# Designing a Minibinder for a DUF86 Protein

The target is a DUF86 domain-containing protein from Neisseriaceae.

Target sequence: MKIDRRQDYLSHIRKAAQNAIDFNQGLLLSDFLADERTQQATVMSLLIVGEAAAKLVNDYPEFTEANAHIPWHSMRGMRNRIAHGYFDIDWTVVWQTVQTALPDLLDKLVDVRGLK

Starting binder: MSRAERRRRAAERDGEAPLSEYDRKKAALFAFIGVKNEEEADEVLLDEGYSKREREIAIRKYREVLAEKERAERQ

A model of the two together, with the target as the first chain:
Amino acid sequence: MKIDRRQDYLSHIRKAAQNAIDFNQGLLLSDFLADERTQQATVMSLLIVGEAAAKLVNDYPEFTEANAHIPWHSMRGMRNRIAHGYFDIDWTVVWQTVQTALPDLLDKLVDVRGLK
Amino acid sequence: MSRAERRRRAAERDGEAPLSEYDRKKAALFAFIGVKNEEEADEVLLDEGYSKREREIAIRKYREVLAEKERAERQ
């Protein structure tokens, strides 16, 4: 019997999103912009989020279409742009993503449908 | 759904009220990672199905983020 990987991929998204938030807890933007180690850890977490989203879109399109309130394609596109344009990354955009988009993503992941 | 289909749906939605401004502005931040400028940000948002009104709102957020970067660099 084929194992359903949806819960696994969702777990990776939740964990990586939470990690990125935690890595940046208590930092100001100026702290983040000066902290290459935290920048790299944060970007790695975003790559994991985007890769897991890409897997869900590719392997479970009916599930992602049923949960269109979650920005699956944006997260996949993000992963691709990080992989192909790392040196063009604007770290202030990354910071804002961690501060607002990731908490919003975690809230939306509470409402996923179709997992039975 | 293909890129072409998402862009077509964005055009179809151009006459509609935007989805929650707050939700679209936050989600747009994913689209801004790895873009080089405002024009590229707009193209990525279009590829992801944002209507013209939604892109205008999101690009305003993009400009706010760049302004914040400029202030932080002067500190």

All structures and binding effects here are computed predictions that experiments would need to confirm.

## 1. A31F + L66F

A31F + L66F is predicted to diminish binding sharply. In the starting binder, our current lead, A31 in helix 2 hydrogen-bonds through its backbone to target R81, while L66 in helix 4 grazes target D90. The mutant cannot be placed reliably, perhaps because one of the rings lacks room.

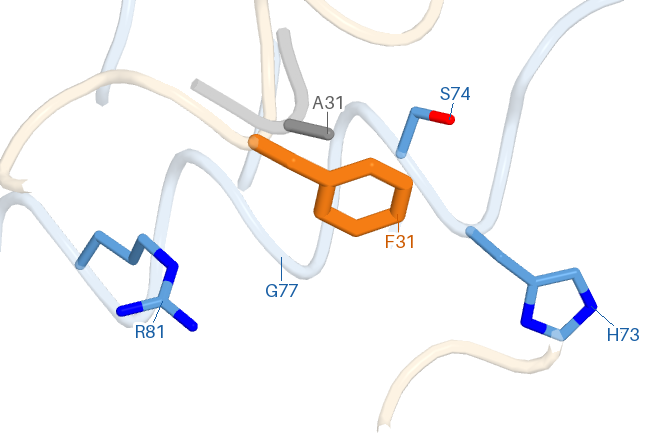
A31F near target H73, S74 and R81, with the old side chain gray, the new one orange and target residues blue. These views use one predicted model apiece and draw its polar contacts as dashes; the description keeps to bonds found in a majority of the models.

## 2. L29F + F32I

With L29F + F32I, predicted binding is much weaker. Both positions lie in binder helix 2, where L29 rests against target Q96, T97 and A101, and F32 against target V93. Both stay hydrophobic, so shape may matter, but without a dependable pose we cannot tell which is responsible.

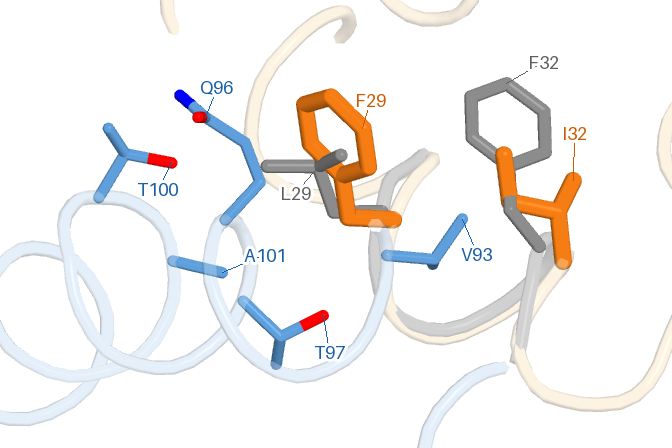
L29F + F32I beside target V93, Q96, T97 and A101.

## 3. E48L + E68G

E48L + E68G is a far poorer predicted binder, with no convincing docking. The lead's E48, in helix 3, hydrogen-bonds to target S74, and its E68, in helix 4, to target Q96. Neither new residue can make such a side-chain bond, and glycine may also loosen the helix.

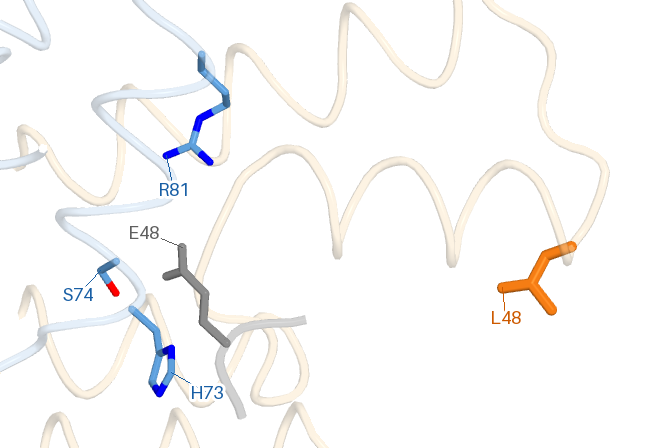
E48L, overlaid on the lead's pose, near target H73, S74 and R81.

## 4. I33L + A72Y

I33L + A72Y is predicted to bind more weakly. Binder loop residue 33 keeps target M78 and its backbone bond to R81, but trades I82 and T97 for V93 and V94. Binder F32 loses target V93, and residue 72 shifts from target L29 to S30 and L33. Leucine's different branching may fit less well, although the tyrosine could also contribute.

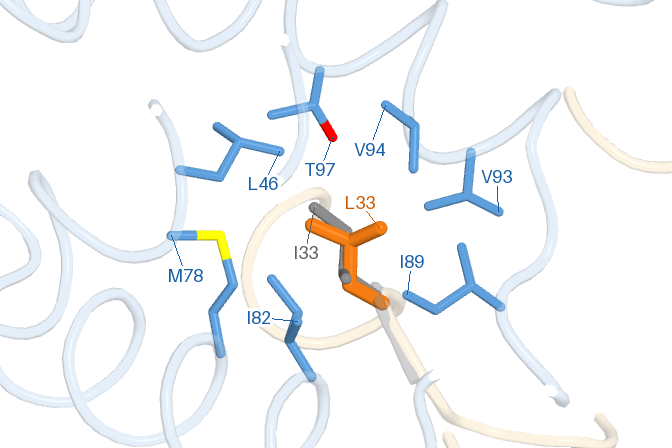
I33L among target M78, I82, V93, V94 and T97.

## 5. I33Q + G34D

By the model, I33Q + G34D is much less likely to bind, and its position is uncertain. Glutamine brings a polar amide to the binder residue facing hydrophobic target M78 and I82. Binder G34 only brushes target R81, but its flexibility may help the loop turn.

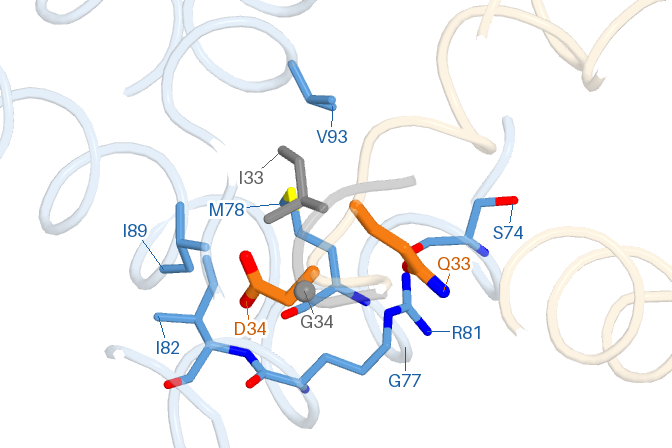
I33Q + G34D, overlaid on the lead's pose, near target M78, R81 and I82.

## 6. D23S + K69L

Predicted binding is far weaker for D23S + K69L, which finds no clear pose. Serine removes a likely repulsion between binder D23, in helix 2, and target D104. Leucine, however, cannot keep the salt bridge from binder K69, in helix 4, to target D90, and that may be the greater cost.

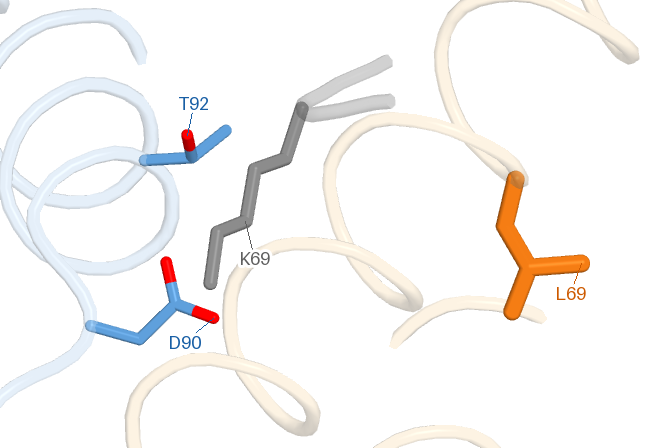
K69L, overlaid on the lead's pose, beside target D90 and T92.

## 7. V65I + A72P

V65I + A72P is predicted to boost binding and becomes the current lead. In binder helix 4, I65 meets the same target T92, V93 and Q96 as valine, possibly filling the space better. Binder P72 gives up target L29, binder R6 leaves target H73, and binder E68 loses its bond to target Q96. These losses do not explain the gain, and neither substitution can be credited alone.

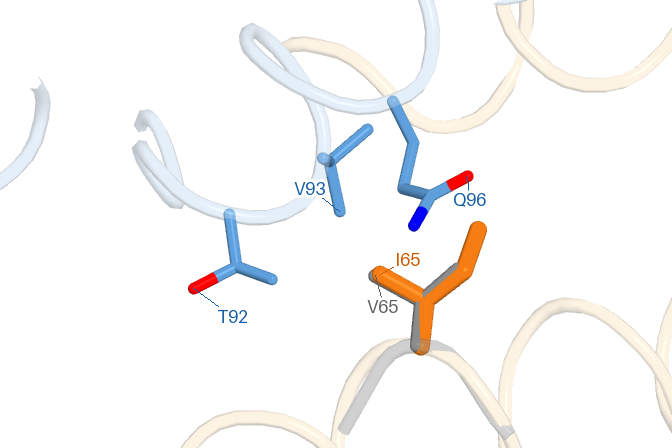
V65I against target T92, V93 and Q96.

## 8. D23P + V35P

D23P + V35P is predicted to bind much more weakly, with no trustworthy placement. Binder D23 sits near target D104, while loop residue V35 skims target R81 and D88. Proline restricts the backbone and lacks an amide hydrogen, so it may distort helix 2 or the following loop.

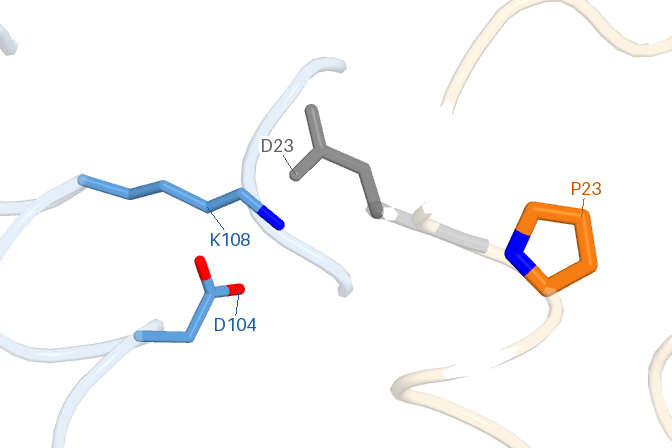
D23P, overlaid on the lead's pose, near target D104 and K108.

## 9. R6W + E48Q

R6W + E48Q gives a much poorer predicted binder. In binder helix 1, tryptophan removes a positive charge near target R76 but finds no lasting partner. Binder Q48 retains glutamate's packing and hydrogen bond with target S74. The contacts leave this drop unexplained.

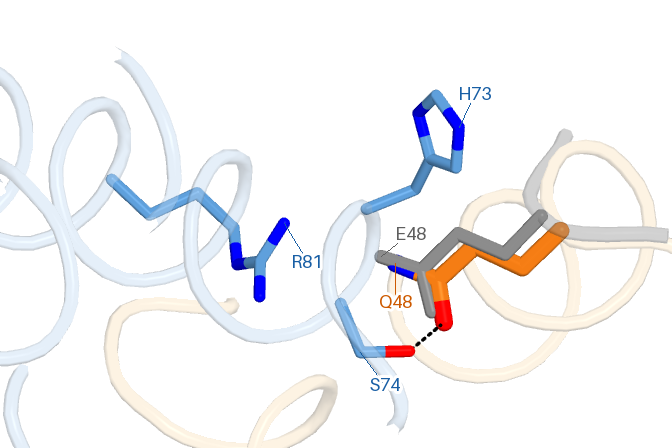
E48Q beside target H73, S74 and R81.

## 10. L29Y + L66Y

The model rates L29Y + L66Y far less likely to bind and cannot settle on a pose. Tyrosine adds a hydroxyl where binder L29 meets target Q96, T97 and A101, and burying it could be costly. As in mutant 1, binder position 66 also gains a ring, which may crowd its surroundings.

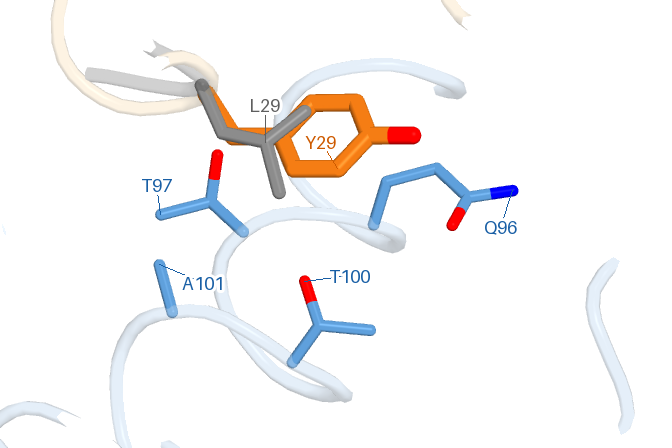
L29Y facing target Q96, T97, T100 and A101.

## 11. K26M + I33V

K26M + I33V is predicted to bind more tightly and takes over as the current lead. Binder V33 preserves isoleucine's contacts with target M78, I82, T97 and R81, suggesting that a β-branched side chain suits this site.

In binder helix 2, M26 keeps target D104 but loses T100, and L29 stops packing against target T97. Nearby, binder Y22 gains packing and a hydrogen bond with target D104, and binder D23 forms a salt bridge with target K108. These new pairings may account for the improvement.

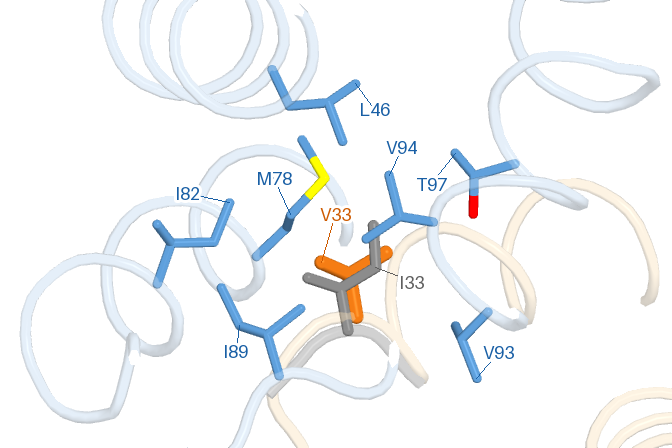
I33V among target M78, I82 and T97.

## 12. A27T + A31Y

A27T + A31Y is predicted to diminish binding greatly. In binder helix 2, T27 still touches target P71, while Y31 keeps the backbone bond to target R81 and adds H73 and S74. Binder M26 regains target T100, but hydrogen bonds from binder Y22, L29 and E48 to target D104, T97 and S74, respectively, disappear. The ring may disturb how the helix sits.

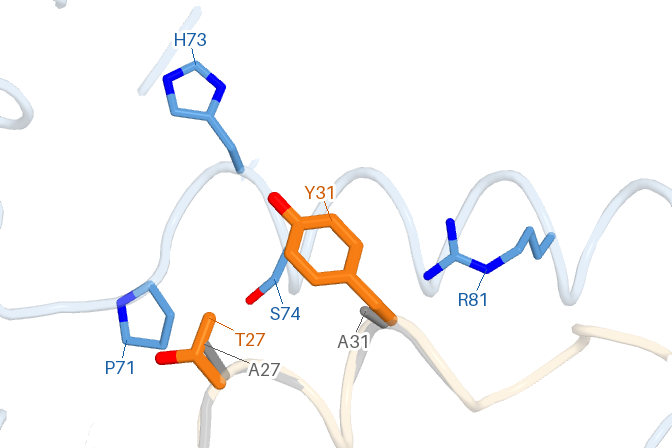
A27T + A31Y near target P71, H73, S74 and R81.

## 13. L29F + K61M

Predicted binding is stronger with L29F + K61M, now the current lead. Binder F29 keeps target Q96, A101 and the backbone bond to T97, and extends its packing to T97 and T100. Binder M26 also reaches target T100, while binder residue 61 leaves target Q96.

The broader hydrophobic face plausibly helps, though K61M may contribute. Since L29F is accommodated here, F32I becomes the likelier cause of the drop in mutant 2, albeit in a different background.

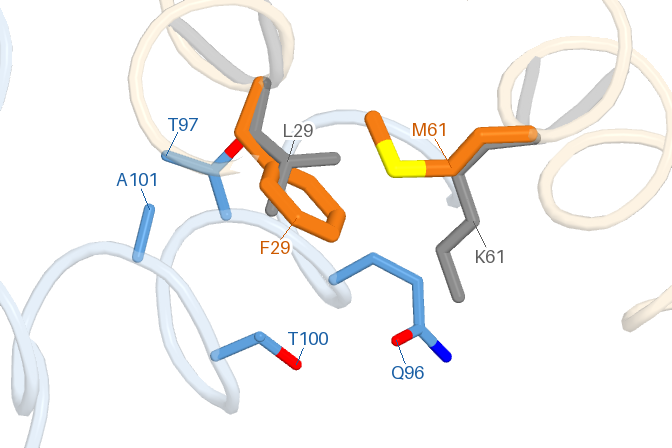
L29F + K61M beside target Q96, T97, T100 and A101.

## 14. F29L + F30A

F29L + F30A is a far poorer predicted binder, lacking a reliable pose. The lead's F30, in helix 2, nestles among target P71, S74, M75, M78, T97, A101, L102 and L105. Alanine would leave this largely hydrophobic pocket mostly empty. Earlier leads docked with leucine at 29, so losing F30 probably matters more.

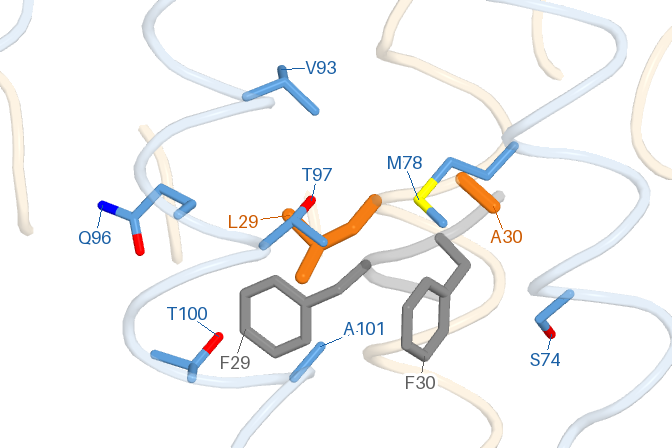
F29L + F30A near target S74, M78, T97 and A101.

## 15. M26A + F30A

For M26A + F30A, predicted binding is much weaker and the docking is unresolved. Binder M26 lies against target T100 and D104, one helical turn from F30. Shortening both strips hydrophobic surface from the same face, and the vacated F30 pocket is again a likely cause.

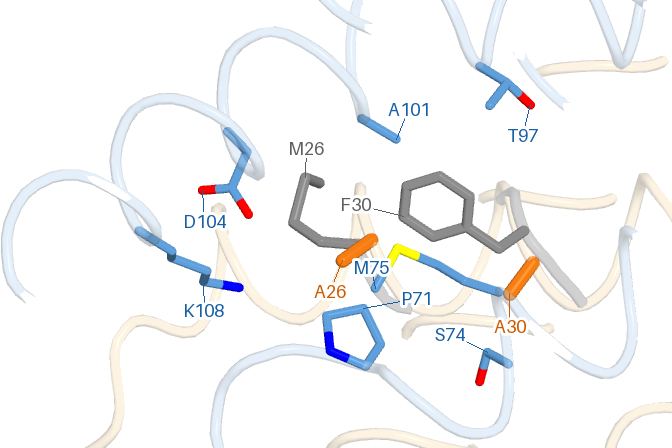
M26A + F30A, overlaid on the lead's pose, near target M75, A101 and D104.

## 16. M26A + K36R

M26A + K36R is predicted to bind more weakly. Binder A26 still touches target T100 and D104, and loop residue R36 touches target D88 as lysine did. Binder F32 and K69 gain packing with target V93 and D90, respectively. However, the binder loses its Y22 bond to target D104, its D23 bridge to target K108 and its L19 contact with target H69.

Methionine may help position that end of helix 2. The milder decline also points to F30A as the larger cost in mutant 15.

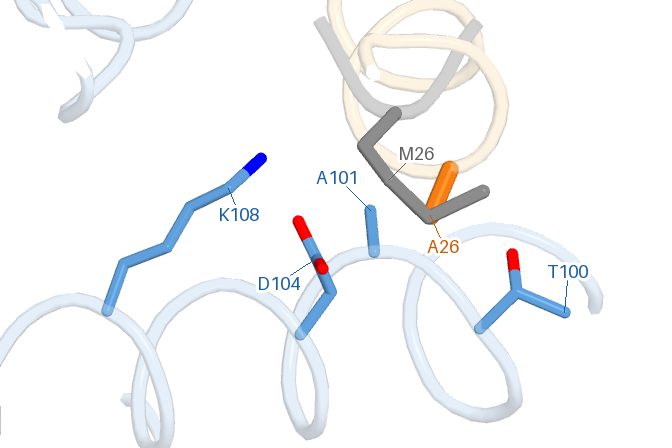
M26A beside target T100, D104 and K108.

## 17. P18H + A31E

By the model, P18H + A31E is far less likely to bind, and no firm pose emerges. Binder P18 has no consistent target partner but may stiffen its loop. Although target R81 could pair with glutamate, every larger residue tried at binder position 31 accompanies a steep drop, suggesting limited room.

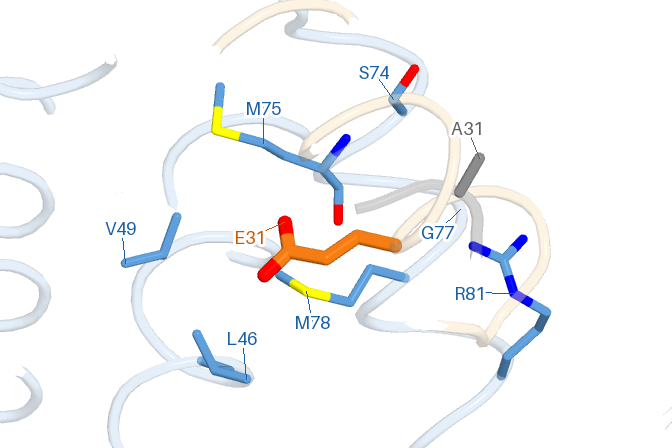
A31E, overlaid on the lead's pose, near target S74, M78 and R81.

## What the target wants

The best design is mutant 13, which carries K26M + L29F + I33V + K61M + V65I + A72P. Its predicted binding is far stronger than the starting binder's, and its interface is modelled with confidence.

Final binder: MSRAERRRRAAERDGEAPLSEYDRKMAAFFAFVGVKNEEEADEVLLDEGYSKREREIAIRMYREILAEKERPERQ

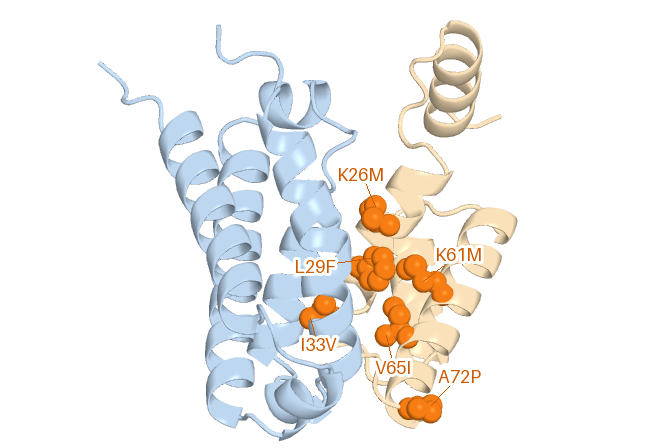
The final complex, with the target pale blue, the binder pale orange and substituted side chains as orange spheres.

Because substitutions came in pairs, individual preferences are inferences. The predictions favor a hydrophobic face on binder helix 2, with F30 in the pocket around target M75, M78 and L102, F29 across target Q96, T97, T100 and A101, and M26 alongside. They also favor a small residue at binder position 31, β-branched V33 against target M78 and I82, and I65 against target T92, V93 and Q96.

Around this core, the favored design pairs binder Y22 with target D104, binder D23 with target K108, binder E48 with target S74 and binder K69 with target D90. Backbone hydrogen bonds from binder residues 30, 31 and 33 hold target R81.

The predictions argue against shrinking binder F30 or M26, enlarging A31, replacing F32 with isoleucine, making position 33 polar, placing rings at 66, or introducing proline at 23 and 35.